# Side-chain requirements of a minibinder against Host factor-I protein

The exposed edge of a β-sheet poses a double chemical problem: a partner must satisfy its backbone hydrogen bonds while also fitting the side chains on either face. Host factor-I protein from an unclassified Paraburkholderia presented such an edge, flanked by aliphatic, aromatic and polar groups, to a 67-residue minibinder. All structures and binding outcomes described here were computed, and none was measured.

Target sequence: MTTRPDVQDDFLHMLIKNKAAVNVFLVNGIRLSGQLAAFDRFSILLVSGSGSQLVFKHAISTVLPVNGMGQVREPTEVPVTGETTDQLRRRVR

Starting binder sequence: SIPYKTIRVRVRFLRVDSGEVVYYFPVIVAALAGTPPEEMVRHARAIFRRIAREYGLAASVEPLPPQ

Computed backbone of the complex, before any changes:
């Protein structure tokens, strides 16, 4: 924790805290990877070191765990967080 | 095999009391190609408002130009 910009870091760490690392396969076969940071009925938020992607569920074929154990466990059932550190550095201010 | 499309949006998190921007970041929004961009922005706005509220913040979301 540091200054007001910490909200960016602390907030993003909360988004990735669940360790729900997943692969998201789009209906056209493209694979996206990251941590599942949040979701609602229509979309999921996937966060990784390369940035955040909000993906509409109608574009998703499958979501599969990609963590080191090869599966997503109950602690990851909540709205998951992802890695967004690079996004903080990419602020367009 | 239906193509998907992306748009980019700017998310800002704001202090509720003052409207001061606390931080901001780009997000790529992906959907099937027929999805209206305004729908893509609307859903992004909904999710990020919910995330921001967990920290007592407000959020705004606006489209960015293509790369």
């Amino acid at each position: 924790m540091t200054t007001r910009p910490d909200v960016q870091d602390d907030f993003l760490h909360m988004l990735i805290k669940n360790k729900a690392a997943v692969n998201v396969f789009l209906v056209n076969g493209i694979r996206l990877s990251g941590q599942l940071a949040a979701f609602d009925r229509f979309s999921i938020l996937l966060v990784s070191g390369s940035g955040s992607q909000l993906v509409f569920k109608h574009a998703i074929s499958t979501v599969l765990p990609v963590n080191g154990m090869g599966q997503v466990r109950e602690p990851t059932e909540v709205p998951v967080t992802g890695e967004t550190t690079d996004q903080l550095r990419r602020r367009v201010r | 095999s239906i193509p998907y499309k992306t748009i980019r949006v700017r998310v800002r998190f704001l202090r509720v009391d003052s409207g001061e921007v606390v931080y901001y970041f780009p997000v790529i929004v992906a959907a099937l190609a027929g999805t209206p961009p305004e729908e893509m922005v609307r859903h992004a706005r909904a999710i990020f408002r919910r995330i921001a509220r967990e920290y007592g913040l407000a959020a705004s979301v606006e489209p960015l130009p293509p790369q």

Initially, the binder's second strand paired with target Ser52, Leu54 and Phe56, while its first helix covered the neighbouring surface from target Ala38 to Leu45. Each step mutated the incumbent, the best binder so far, and mutations were carried forward only when predicted binding improved.

## A30I

Against the starting design, the A30I variant was predicted to bind far more tightly, and it became the incumbent. Like alanine, Ile30 in the second strand formed backbone hydrogen bonds with target Leu54 and Phe56 and touched Val55, but it also reached target Gln53. The branched side chain probably covered the sheet more fully. The binder shifted, and its Tyr23 left target Leu88.

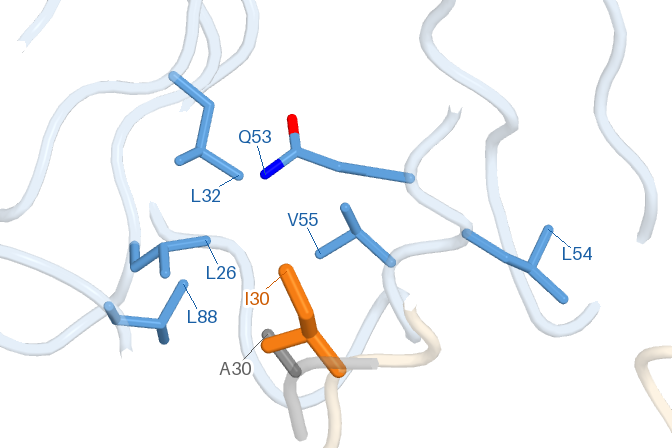
A30I, with the old side chain in gray, the new in orange, and target residues including Gln53, Leu54 and Val55 in blue. Throughout, dashed lines are the polar contacts of just the one model drawn; the text follows the consensus of the predictions, so the two can differ.

## Y24F and A31M

In the variant with Y24F and A31M, predicted recognition was far poorer than in the incumbent. Of these second-strand residues, Tyr24 had made no stable contact, whereas Ala31 had rested against target Phe56. The variant could not be placed reliably; crowding by methionine was plausible, but this step did not separate the mutations.

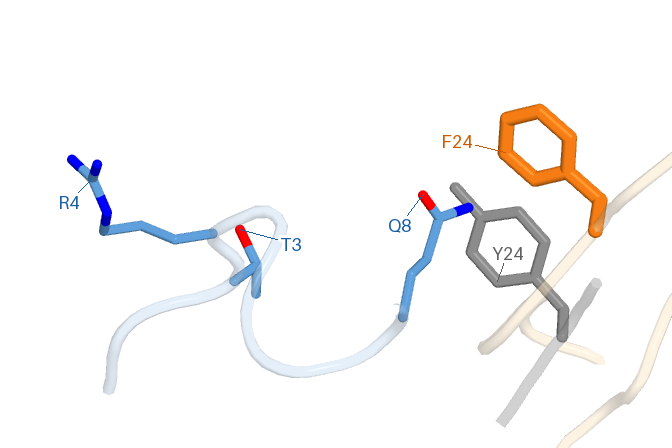
Y24F, shown with target Thr3, Arg4 and Gln8.

## I28R

In silico, I28R left affinity essentially unaltered. Arg28 preserved the strand's backbone bonds to target Ser52 and Leu54 and, in a shifted pose, added a hydrogen bond to target Gln53 that brought no evident benefit.

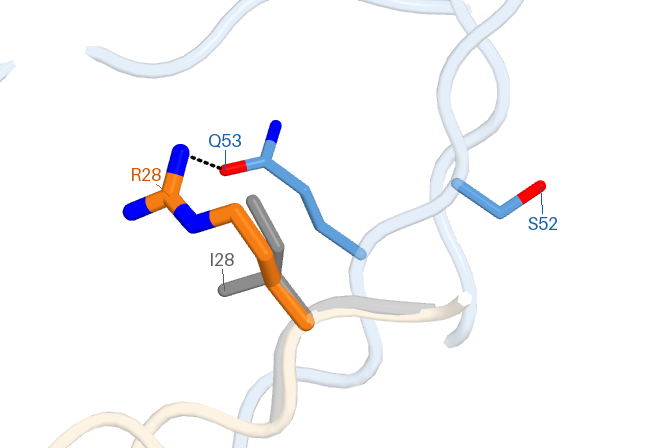
I28R near target Ser52 and Gln53, with the old binder overlaid on the new pose.

## Y24F

What Y24F produced on its own was practically unchanged predicted binding. Neither ring engaged the target steadily. This pointed to A31M as the likely cause of the earlier loss, suggesting little room beside target Phe56.

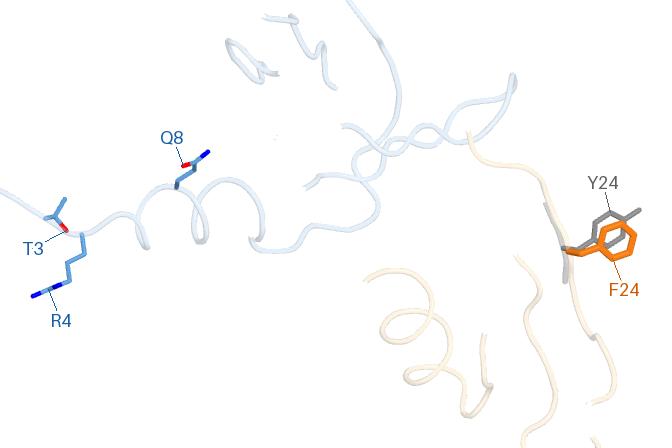
Y24F, with target Thr3, Arg4 and Gln8 drawn.

## I51Q

In terms of modelled binding, I51Q was a setback relative to the incumbent. This helix position touched target Ala38 before and after, although the pose moved. A polar amide presumably suited the alanine's methyl group less well than a hydrocarbon did.

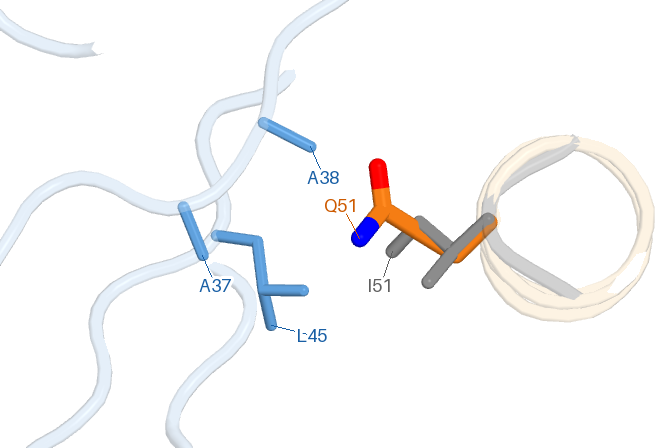
I51Q near target Ala37, Ala38 and Leu45, with the old binder overlaid on the new pose.

## A44W

Compared with the incumbent, the A44W variant was predicted to bind far more weakly. Ala44 in the helix had only grazed target Leu54, and tryptophan gave no trustworthy complex. The indole probably could not fit where helix met sheet.

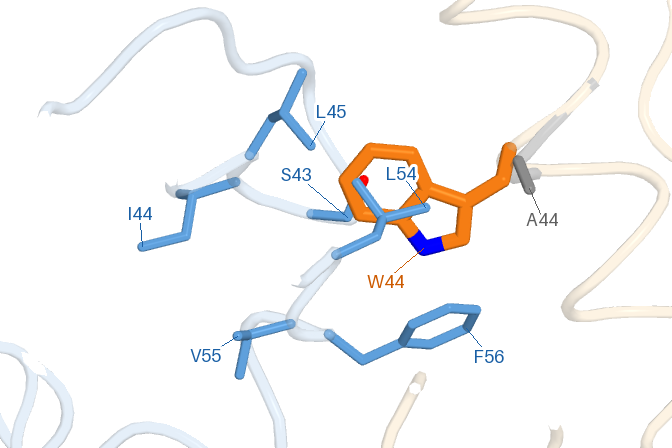
A44W overlaid on the earlier pose, near target Ser43, Leu45, Leu54 and Phe56.

## A44Q

With A44Q, computed recognition was also far poorer. Again no dependable arrangement replaced alanine's light contact with target Leu54. Since an aromatic and a polar replacement both failed, size seemed the likeliest constraint.

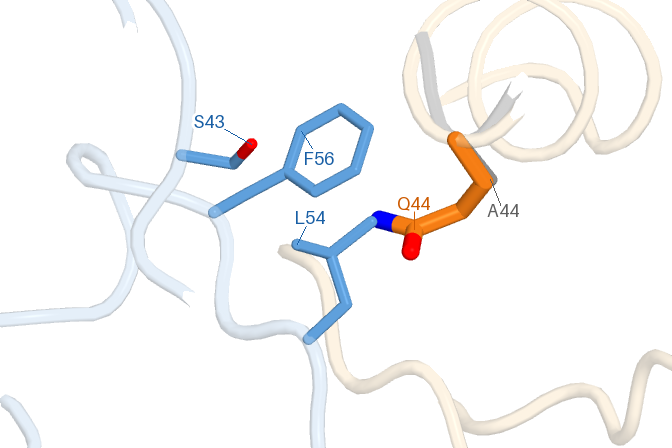
A44Q overlaid on the earlier pose, near target Ser43, Leu54 and Phe56.

## E39Y

By calculation, E39Y had no appreciable effect on affinity. Glu39 in the helix had brushed target Phe56, whereas tyrosine lay against it, and binder His43 gained hydrogen bonds to target Asp40 and Ser43. The additional contacts did not translate into an advantage.

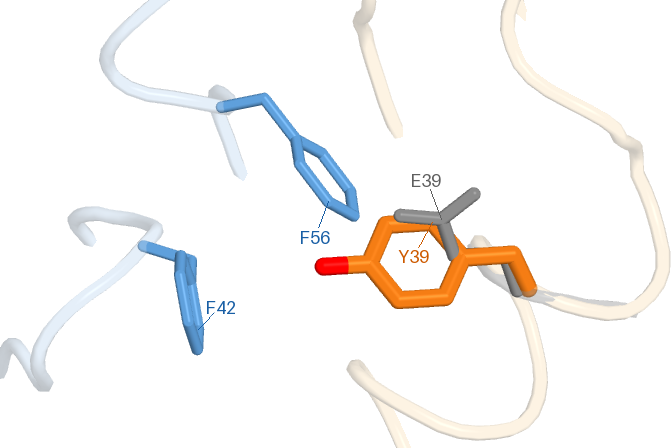
E39Y beside target Phe42 and Phe56.

## I28Y

I28Y produced weaker predicted binding. Tyr28 retained the strand pairing with target Ser52 and Leu54 and additionally leaned on target Gln53. These contacts did not explain the loss, although a rigid ring may have been harder to accommodate than flexible arginine.

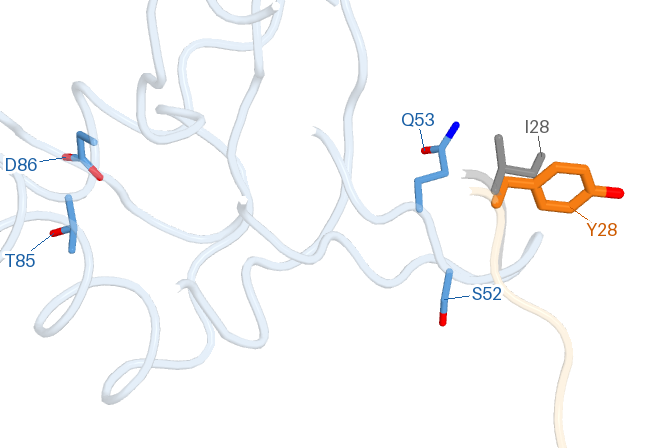
I28Y with target Ser52, Gln53, Thr85 and Asp86.

## L32N and M40I

For predicted binding, L32N with M40I was a move backward. At the end of the second strand, Asn32 kept leucine's contacts with target His58 but lost target Ala59. In the helix, Ile40 met target Phe56 as methionine had. The pose shifted and binder Ile30 parted from target Gln53, but neither mutation could be blamed individually.

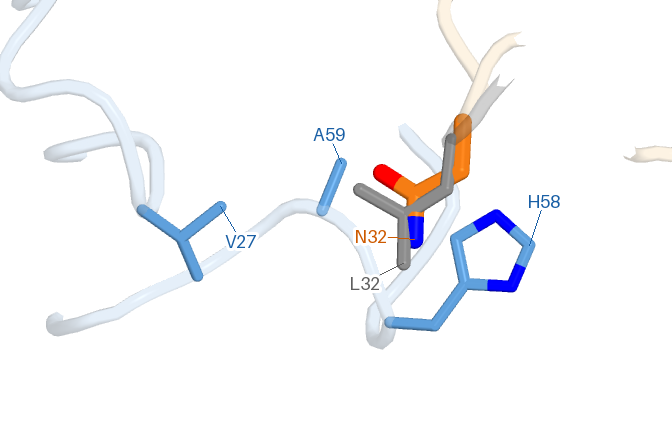
L32N near target Val27, His58 and Ala59.

## I47R

The I47R variant was expected to bind much more weakly than the incumbent. Ile47 in the helix had nestled among target Ala38, Phe39, Asp40 and Leu54; arginine kept only Asp40, forming a salt bridge. Binder Arg50 lost its hydrogen bond to target Phe39, and binder Ile51 left target Ala38 to join binder Tyr55 against target Phe11. The ion pair apparently could not repay the lost nonpolar packing.

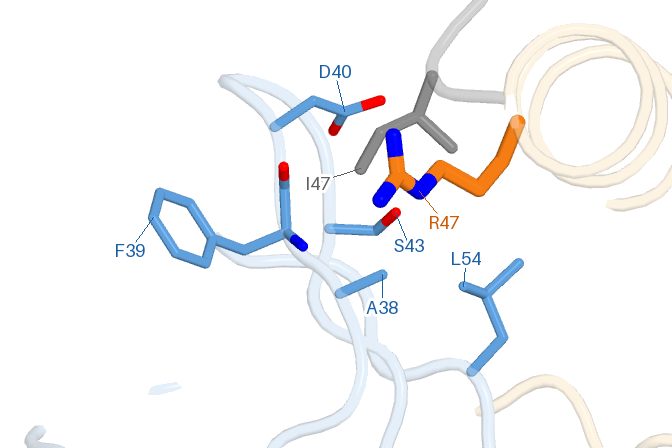
I47R among target Ala38, Phe39, Asp40 and Leu54.

## L32P

In the L32P variant, modelled recognition fell far below that of the incumbent. Proline still touched target His58 and Ala59, but the backbone hydrogen bond to His58 disappeared, consistent with proline's lack of an amide hydrogen. The binder moved, and its loop residue Thr35 also lost hold of that histidine.

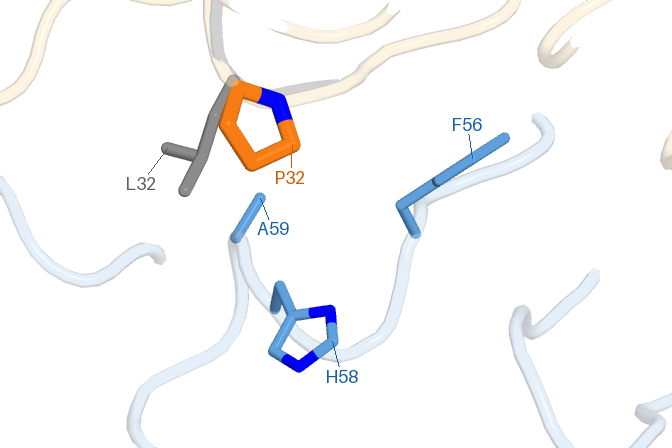
L32P near target Phe56, His58 and Ala59, with the old binder overlaid on the new pose.

## Y4L

In silico, Y4L raised affinity, and the variant became the incumbent. Tyr4 in the first strand had touched target Leu26 and Asn28 and hydrogen-bonded to Val27 and Asn28. Leucine gave up those bonds, kept the packing and reached target Ala59. As the pose adjusted, binder Ile30 left target Gln53 and binder Leu32 left target Ala59. A compact aliphatic group seemingly fitted this patch better.

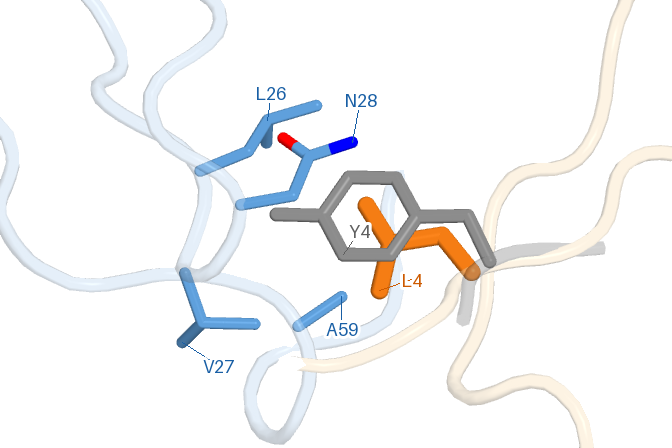
Y4L near target Leu26, Val27, Asn28 and Ala59, with the old binder overlaid on the new pose.

## Y23D and Y55R

What Y23D and Y55R produced together was tighter predicted binding, and both were retained. Neither tyrosine had held a steady contact in the incumbent. Asp23 in the second strand now formed a salt bridge with target Arg91, while Arg55 in the helix hydrogen-bonded to target Thr85, including its backbone. Either or both of these polar links could have supplied the gain.

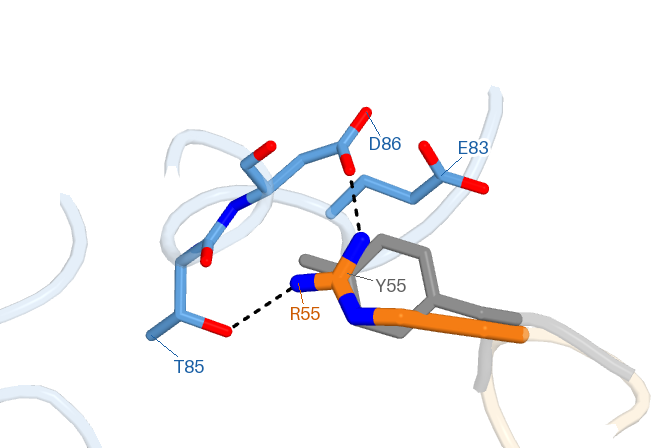
Y55R near target Glu83, Thr85 and Asp86, with the old binder overlaid on the new pose.

## I2V and E39D

In computed binding, I2V with E39D was neither a gain nor a loss. Both side chains were shortened by one carbon, yet the binder's loop residue Val2 still met target Val27, and its Asp39 remained at the fringe of target Phe56.

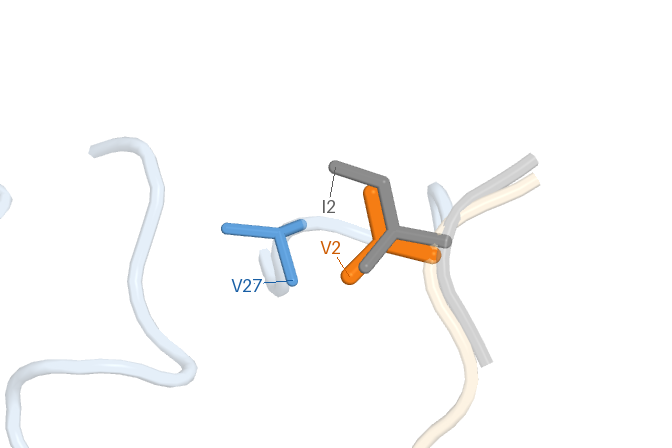
I2V beside target Val27.

## V29W and I30V

Relative to the incumbent, the variant with V29W and I30V was predicted to bind far more weakly. Binder Val29 had lain against target Leu54 and Phe56, and binder Ile30 against target Val55 on the opposite face. No reliable complex emerged. Tryptophan may have obstructed strand pairing, although its effect was not separated from that of trimming Ile30.

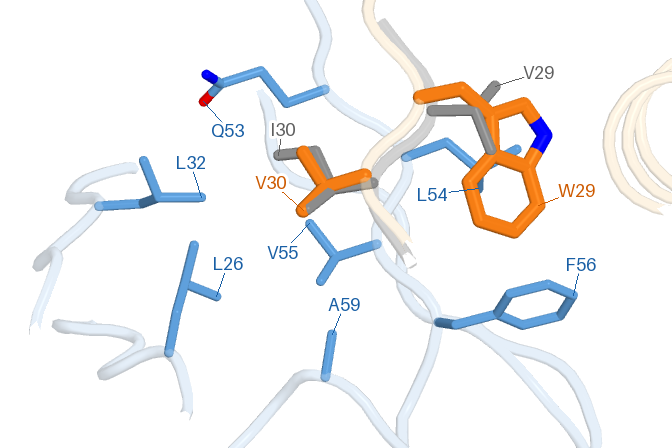
V29W and I30V, with target residues including Leu54, Val55 and Phe56.

## F13W and I28Q

With F13W and I28Q, predicted recognition roughly equalled that of the incumbent. In the first strand, Trp13 lost phenylalanine's faint contact with target Leu88. Binder Gln28 kept the backbone pairing and, like arginine earlier, bonded to target Gln53, while binder Thr35 lost its hydrogen bond to target His58. These changes were either minor or offsetting.

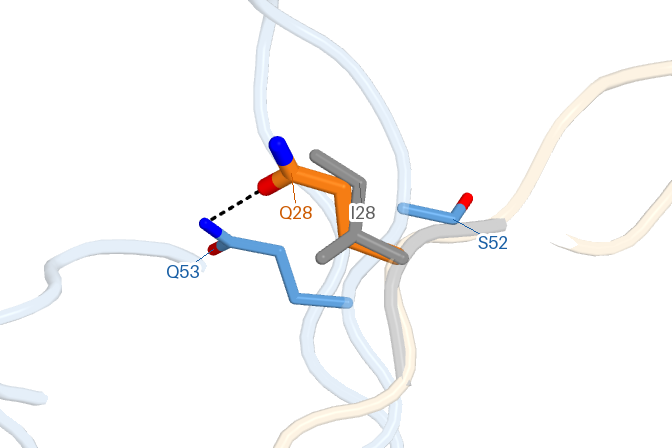
I28Q beside target Ser52 and Gln53.

## I47M

I47M was not expected to alter affinity appreciably. Methionine preserved isoleucine's contacts with target Ala38, Phe39 and Leu54 and added Asp40. In contrast to arginine, it apparently supplied the nonpolar surface this helix position needed.

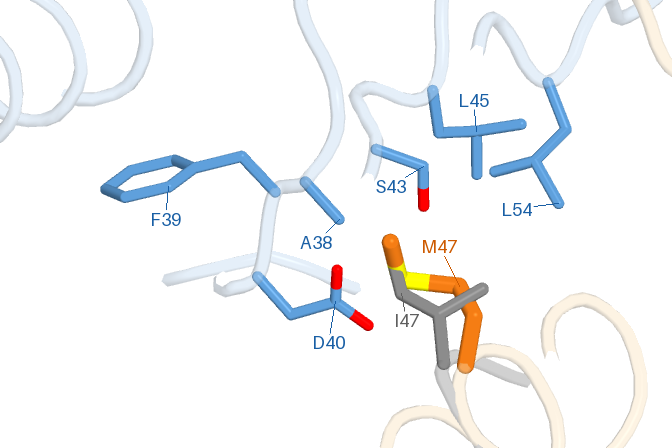
I47M among target Ala38, Phe39, Asp40 and Leu54.

## L32K and M40W

L32K and M40W together produced much the same modelled binding. Binder Lys32 maintained leucine's backbone bond and packing with target His58, suggesting that the main chain mattered most there. Binder Trp40 only skimmed target Phe56, which methionine had contacted more fully, and binder Leu4 gained a contact with target Val27.

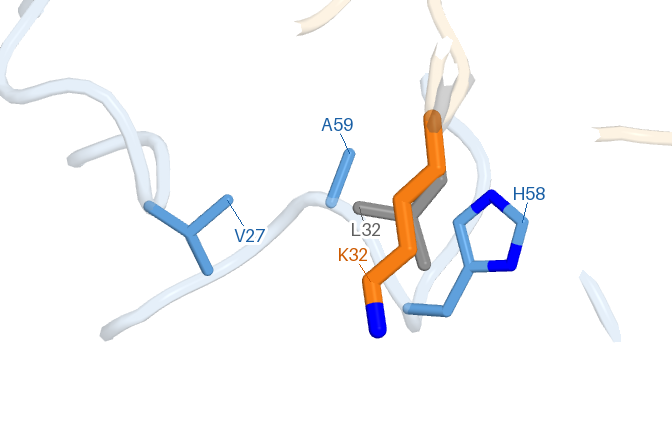
L32K near target Val27, His58 and Ala59.

## The final design and the preferences of the site

The best design overall carried A30I, Y4L, Y23D and Y55R, and was predicted to bind far better than the start.

Final binder sequence: SIPLKTIRVRVRFLRVDSGEVVDYFPVIVIALAGTPPEEMVRHARAIFRRIARERGLAASVEPLPPQ

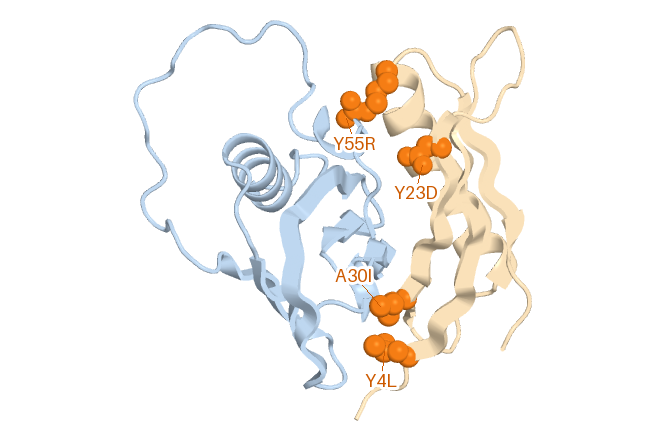
The final complex, with the target in pale blue, the binder in pale orange, and side chains differing from the start as orange spheres.

The predictions favoured a binder strand whose positions 28, 30 and 32 bonded through the backbone to target Ser52, Leu54, Phe56 and His58. Around it they preferred nonpolar binder residues of moderate size: isoleucine at 30 against target Val55, leucine at 4 near target Leu26, isoleucine or methionine at 47, and isoleucine at 51 over target Ala38. At the periphery, binder Asp23 and Arg55 were favoured as a pair, facing target Arg91 and Thr85.

They disfavoured enlarging binder Ala44, and probably Val29 and Ala31, as well as placing proline at 32, tyrosine at 28, arginine at 47 or glutamine at 51. Binder positions 24 and 39 tolerated substitution, and extra side-chain contacts at 28 or 39 brought no predicted gain.